# Designing a minibinder against UDP-N-acetylglucosamine kinase

The target is UDP-N-acetylglucosamine kinase from the Terrabacteria group.

Target sequence: MKNKGYEVQLALIATKPELSYLSTLIRYEELYILNPNQARATPKEHHDFIVNHLVDNTRQLEELAIFERIQIYQRDRSCVYDSKENTTSAAEVLQEYLFGKWSKVEEEMLKSGEERLKDLTNRNGC

Starting binder: VQELKKLIIILEPEEFPEDEKDYPEEGYSLLNIVPNSEDPRDQRIARRFIRKARKYYKKGELDPDIFIELVKKLIKEILE

Predicted structure:
Amino acid sequence: MKNKGYEVQLALIATKPELSYLSTLIRYEELYILNPNQARATPKEHHDFIVNHLVDNTRQLEELAIFERIQIYQRDRSCVYDSKENTTSAAEVLQEYLFGKWSKVEEEMLKSGEERLKDLTNRNGC
Amino acid sequence: VQELKKLIIILEPEEFPEDEKDYPEEGYSLLNIVPNSEDPRDQRIARRFIRKARKYYKKGELDPDIFIELVKKLIKEILE
């Protein structure tokens, strides 16, 4: 297959699943404030299905050897993996960031987000 | 060298809302093309595959083999 001068890259955004789902709930409630008819909740089952397959999808994409570069970012855009600088599997690093140890910052984000969601839900429900 | 195009496929666990005007930049888009994001052809192709992926995702049917095939077809079509 001919290359049209493209460098093909894969980028992954690694966020703990609990934080990711919480973000979808907060986003729903924030959109509800702006326009209740356009706000849409993410079914938890759909979110969990994607998260549960993301590592395996990444491993399969990595094994195709079609990417010149694979990078993993956190939501703050910090880069925690770059295939040109790392010899480990991107899928293994992704698994660690998704399902591994929680940092204090991540735990604080969870608590803060749960408080925000509670406030939003009370306002919208009342 | 200065015109080297990048096709960046971005994977994220978070669902993207259908209403794109409310998207925060962080954590958005399964697909992006840089620096040729201004190319109308490549943008149309990327949007089509993003919509396909989102359609399966909303049904809870975006399994690994479907997702992998969508990514492969996207790359093939843009590089064609």

All structures here are modeled, so every effect on binding is a prediction rather than a measurement.

## The first strand and the helices

Q: What is the net effect of Leu7Asn + Leu11Ile + Asn36Leu + Phe67Thr on the starting binder, our working design?

A: A large predicted loss in binding. Binder Leu7 and Leu11 originally pair backbones with a target strand, their side chains meeting target Val8 and Leu54, respectively. The variant cannot be placed reliably, so contacts cannot identify the cause.

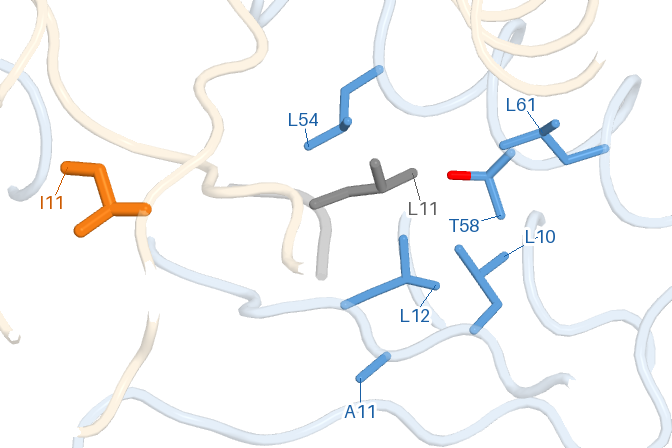
Leu11Ile overlaid on the earlier pose near target Leu10, Leu12 and Leu54, with the old side chain gray, the new orange and target residues blue. These views use one predicted model apiece and draw its polar contacts as dashes; a bond that most other predictions lack is treated as absent in the text.

Q: Would Ile33Phe + Tyr57Phe + Leu79Phe make binding worse or better?

A: Much worse, by prediction. Binder Tyr57 originally touches target His46 and Ile50, and binder Leu79 touches target Tyr6. The added bulk at 33 and 79 may be hard to accommodate, but again no dependable pose emerges.

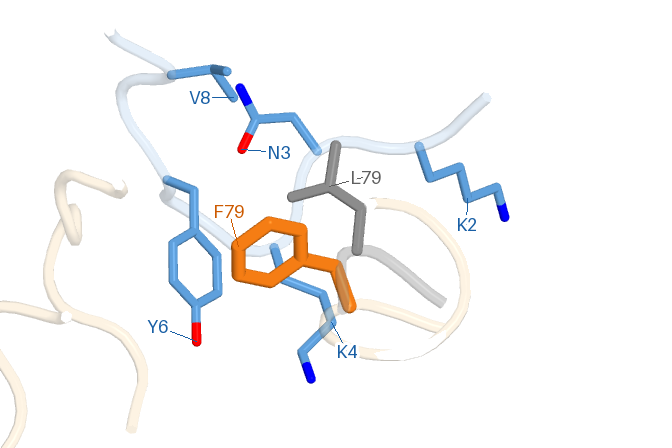
Leu79Phe overlaid on the earlier pose near target Asn3, Tyr6 and Val8.

## The long loop and the helical contacts

Q: Compared with the working design, does Glu3Pro + Glu12Pro + Pro17Phe + Tyr57Leu improve binding?

A: Yes, predicted binding improves. In the binder's loop, Pro12 adds target Leu54 and Phe17 reaches target Ile13. In its first helix, Leu57 keeps target His46 and Ile50 and adds Phe49. Broader nonpolar contact plausibly helps, though no mutation is isolated. This becomes the working design.

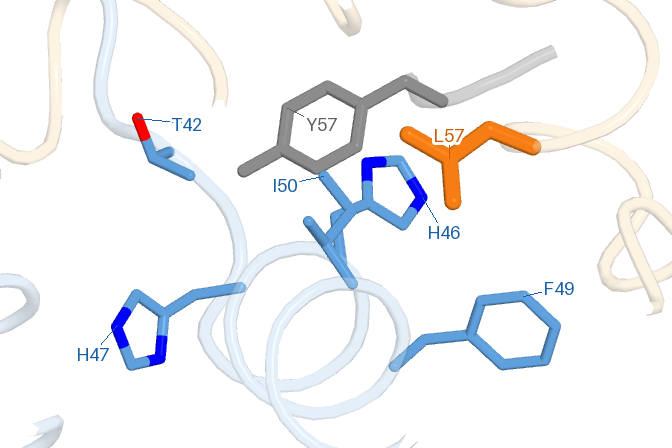
Tyr57Leu beside target His46, Phe49 and Ile50.

Q: What is the net effect of Glu14Thr + Pro35Leu + Ile68Thr?

A: A predicted gain. In the binder's second helix, Ile68 rested against target Gln60 and Leu61, whereas Thr68 hydrogen-bonds to Gln60 and touches Leu64. A hydroxyl may suit this partly polar surface. Binder Leu35 retains contact with target Tyr6. All three mutations are carried forward.

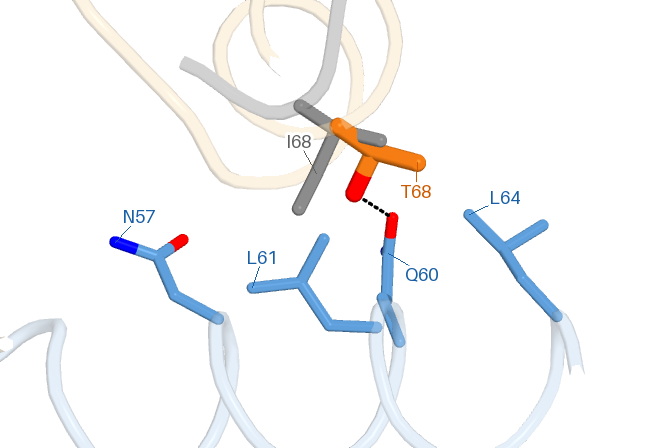
Ile68Thr beside target Gln60, Leu61 and Leu64.

Q: Would Pro12Leu + Tyr28Trp + Phe67Ala make binding worse or better?

A: Much worse, in the model. Binder position 12 loses target Leu54, position 28 loses target Thr42, and little Ala67 only grazes target Asn57. Removing proline may also loosen the loop. The working design stands.

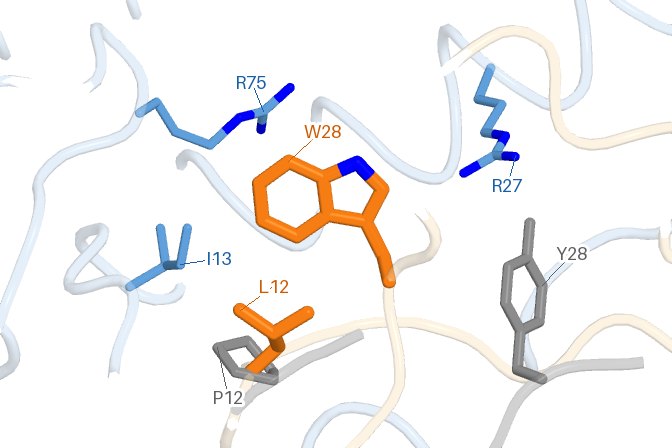
Tyr28Trp and Pro12Leu with target Ile13, Arg27 and Arg75, the old binder overlaid on the new pose.

Q: Does Leu4His + Ile10Leu + Glu20Tyr + Asp42Glu improve binding?

A: No, predicted binding is on a par. Binder Tyr20 removes a negative charge near target Glu30 and touches target Ile13, while binder Glu42 preserves the hydrogen bond to target Tyr6. These attractive-looking contacts bring no clear benefit, and nothing is kept.

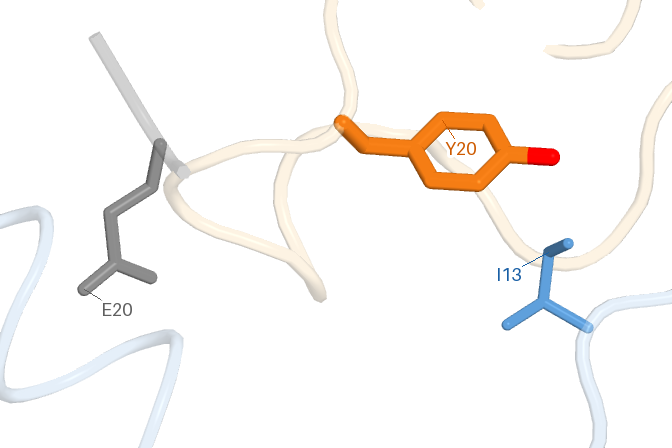
Glu20Tyr with target Ile13, the old binder overlaid on the new pose.

## The strands and surrounding loops

Q: What is the net effect of Leu11Met + Leu35Gly + Leu62Tyr?

A: A large predicted loss. Binder Met11 reaches target Leu61 but loses its backbone pairing with target Ile13, and the binder shifts. Gly35, lacking a side chain, gives up target Tyr6 and may destabilize the binder's second strand.

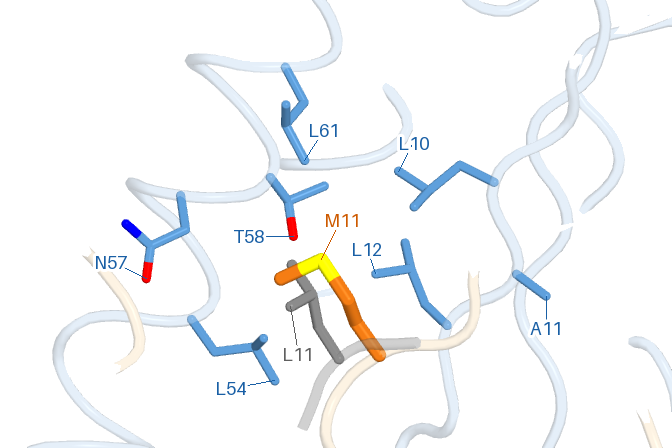
Leu11Met among target Leu10, Leu12, Leu54 and Leu61.

Q: Would Glu20Ser + Tyr28Gln + Lys58Gln make binding worse or better?

A: Neither, by prediction. Binder position 20 gains a backbone hydrogen bond with target Arg27, while position 28 loses target Thr42. The effects may cancel or both be minor. The working design stays.

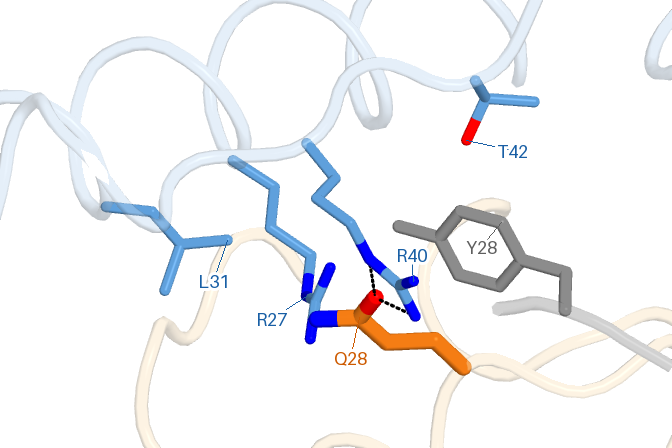
Tyr28Gln near target Arg27, Arg40 and Thr42.

Q: Does Leu4Lys + Tyr23Trp + Leu30Val improve on the working design?

A: Yes, predicted binding improves. Binder Tyr23 lay against target Arg27, whereas the larger Trp23 spreads over target Leu31, Ala39 and Arg40. Salt bridges also appear from binder Lys21 to target Glu30 and from binder Asp39 to target Lys4. The broad ring is a plausible contributor, and all three mutations enter the working design.

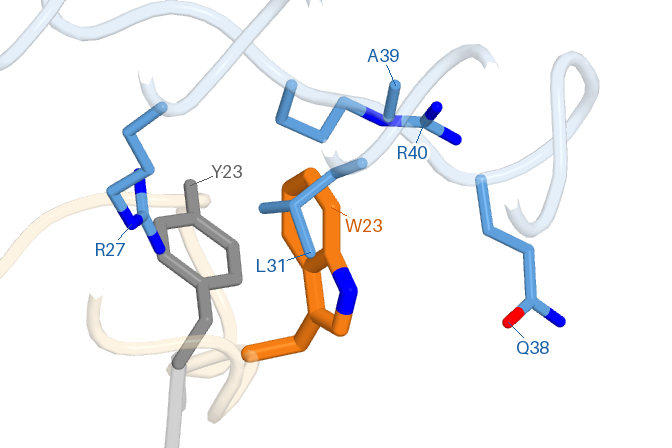
Tyr23Trp beside target Leu31, Ala39 and Arg40.

Q: What is the net effect of Pro12Leu + Tyr28Ser + Pro64Asn?

A: A predicted loss. Binder Leu12 again misses target Leu54, and binder Asn64 gives up target His53. Binder Ser28 drops the tyrosine's contacts with target Thr42, Pro43 and His46. Both the lost surface and the lost proline rigidity could matter.

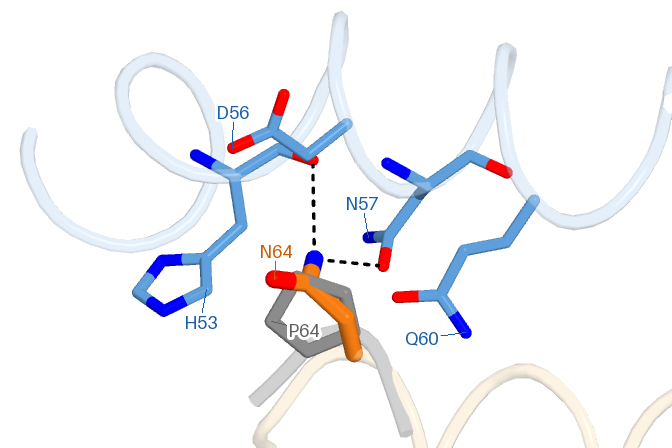
Pro64Asn near target His53, Asp56 and Asn57.

Q: Would Leu7Thr + Asp19Glu + Trp23Tyr make binding worse or better?

A: Far worse, as modeled. Binder Thr7 loses the leucine's backbone pairing with target Glu7 and Gln9, and the pose shifts. Binder position 19 loses its salt bridge to target Arg116, and Tyr23 finds no lasting partner. Threonine may be too small and polar beside target Tyr6 and Val8.

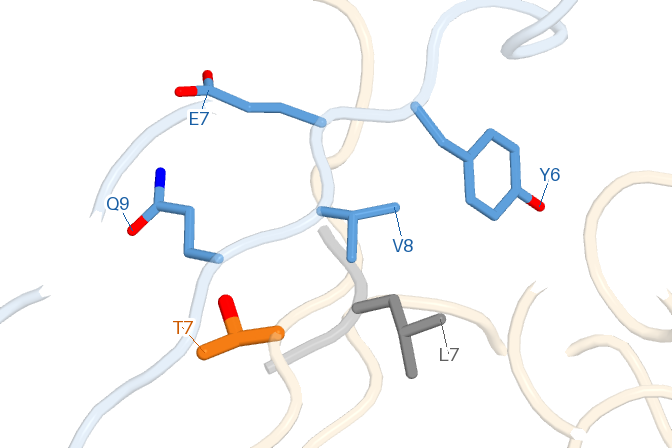
Leu7Thr opposite target Tyr6, Glu7, Val8 and Gln9.

Q: Does Ile8Lys + Leu11Met + Glu15Phe + Lys72Leu improve binding?

A: No, predicted binding declines sharply. Binder Met11 keeps its backbone pairing this time but loses target Leu10, while binder position 15 trades target Arg27 for Ile50. The binder shifts, so the new hydrophobic contact may come at the expense of the established fit.

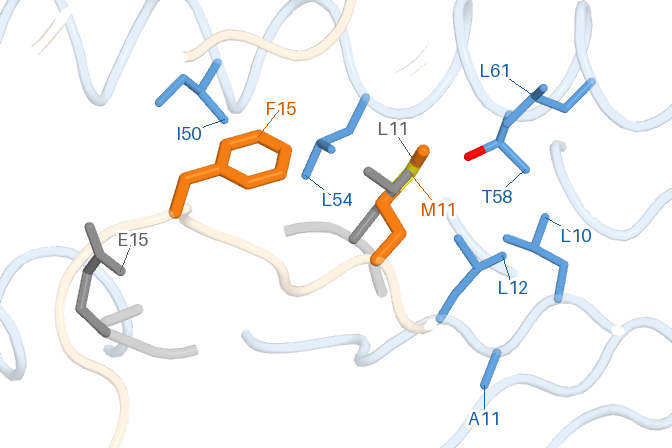
Leu11Met and Glu15Phe near target Leu10, Leu12, Ile50 and Leu54.

Q: What is the net effect of Pro12Leu + Asp19Ser + Asp39Tyr + Leu57Ala?

A: A large predicted loss. Removing the binder's aspartates breaks salt bridges to target Arg116 and Lys4, and binder Ala57 no longer reaches target Phe49 or Ile50. Binder Leu12 once more lacks target Leu54, although Pro12Leu is never tested alone.

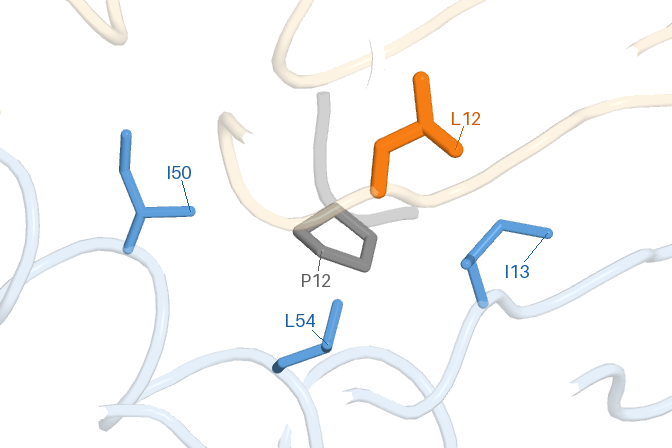
Pro12Leu near target Ile13, Ile50 and Leu54.

## The second helix and the Tyr6 patch

Q: Would Leu35Lys + Val71Leu + Ile78Leu make binding worse or better?

A: Worse, by prediction. Binder Leu71 keeps valine's contact with target Leu61, but binder positions 35 and 78 both lose target Tyr6. That ring seems to favor closely fitted nonpolar neighbors.

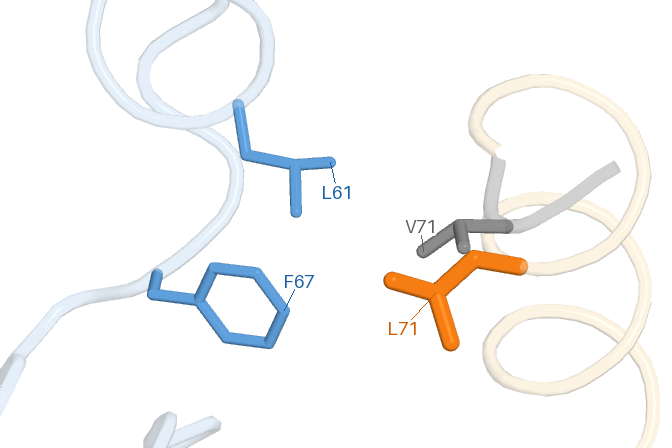
Val71Leu beside target Leu61 and Phe67.

Q: Does Ile10Thr + Phe16Met + Phe67Trp improve binding?

A: No, predicted binding declines steeply. Binder Phe16 nestles among target Ser20, Thr24, His47, Ile50 and Val51, whereas flexible Met16 holds none of them. Binder Trp67 adds target Leu61, apparently too little to compensate.

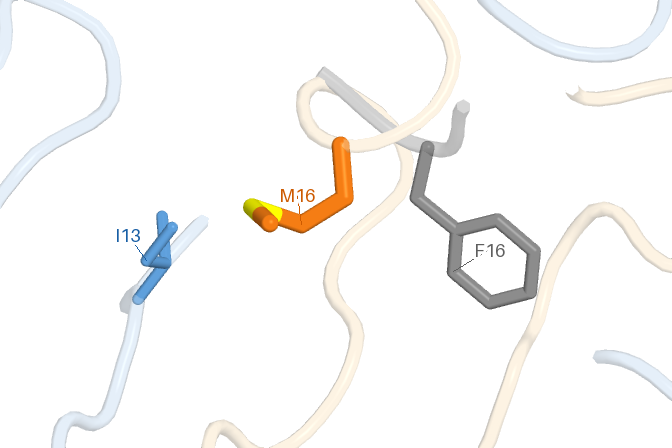
Phe16Met with target Ile13, the old binder overlaid on the new pose.

## The periphery and the central strand

Q: What is the net effect of Pro24Tyr + Arg41Tyr + Glu80Gln?

A: No net effect is predicted. Binder Tyr41 removes a positive charge near target Lys4, but binder Asp39 loses its salt bridge to that lysine. Positions 24 and 80 had only glancing contacts. The working design stays.

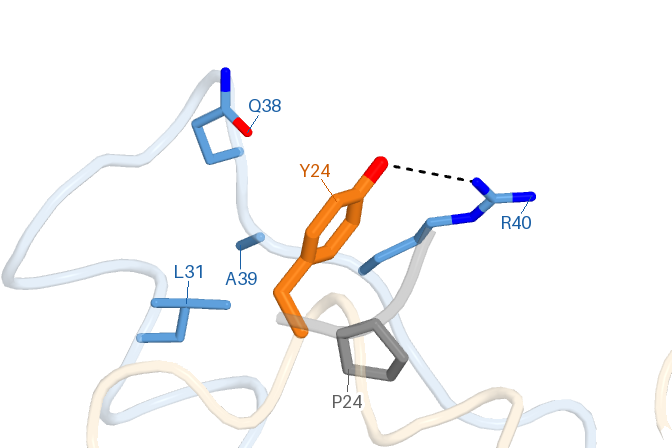
Pro24Tyr near target Leu31, Gln38 and Arg40, the old binder overlaid on the new pose.

Q: Would Leu11Tyr + Phe17Tyr + Glu20Lys + Leu35Glu make binding worse or better?

A: Much worse, in the model. Binder Tyr11 hydrogen-bonds to target Asn57 but loses target Leu10, perhaps fitting this nonpolar site poorly. Binder Glu35 loses target Tyr6, and binder Lys20 drops the backbone hydrogen bond with target Arg27. Binder Tyr17 keeps phenylalanine's contacts.

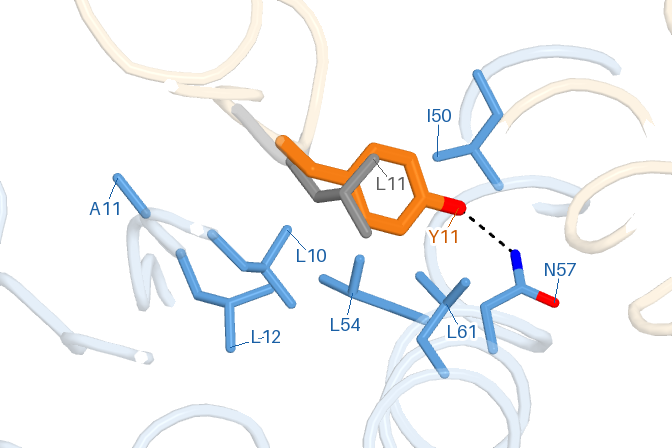
Leu11Tyr among target Leu10, Leu12, Leu54 and Asn57.

## What the target wants

The best design is the one produced by Leu4Lys + Tyr23Trp + Leu30Val. Its modeled interface is confident, and its predicted binding is far better than the start's.

Final binder: VQPKKKLIIILPPTEFFEDEKDWPEEGYSVLNIVLNSEDPRDQRIARRFIRKARKYLKKGELDPDIFTELVKKLIKEILE

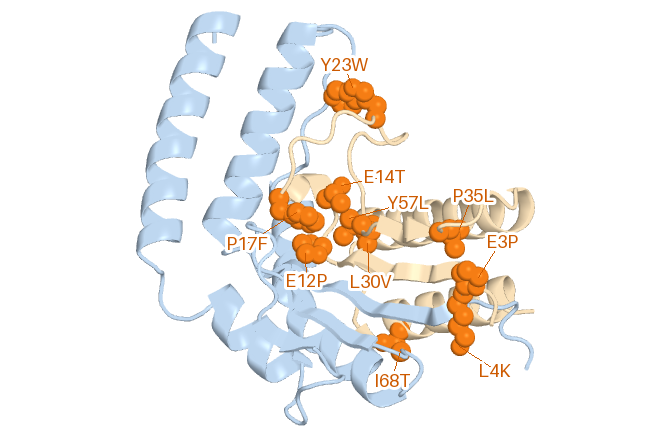
The final complex, with the target pale blue, the binder pale orange and side chains that differ from the start as orange spheres.

The predictions favor a binder strand that pairs through positions 5, 7, 9 and 11 with target Gly5 to Ile13, with leucine at 7 and 11. Every variant replacing either leucine fares far worse, though always alongside other mutations.

In the binder's long loop, they favor proline at 12 against target Leu54, phenylalanine at 16 between the target's helices, an aromatic ring at 17 against target Ile13, and tryptophan at 23 over target Leu31, Ala39 and Arg40.

Elsewhere, the favored binder surrounds target Tyr6 with nonpolar Leu35, Ile78 and Leu79, sets Leu57 against target Phe49 and Ile50, and keeps Phe67 beside target Asn57. Polar groups fit where they have partners: binder Thr68 with target Gln60, binder Asp19 with target Arg116, and binder Lys21 with target Glu30.

The predictions argue against disturbing the strand pairing, replacing Pro12, putting glycine or a charge at 35, or shrinking the side chains at 16, 57 and 67. Removing a like charge at the rim brings no clear predicted gain in the combinations tried.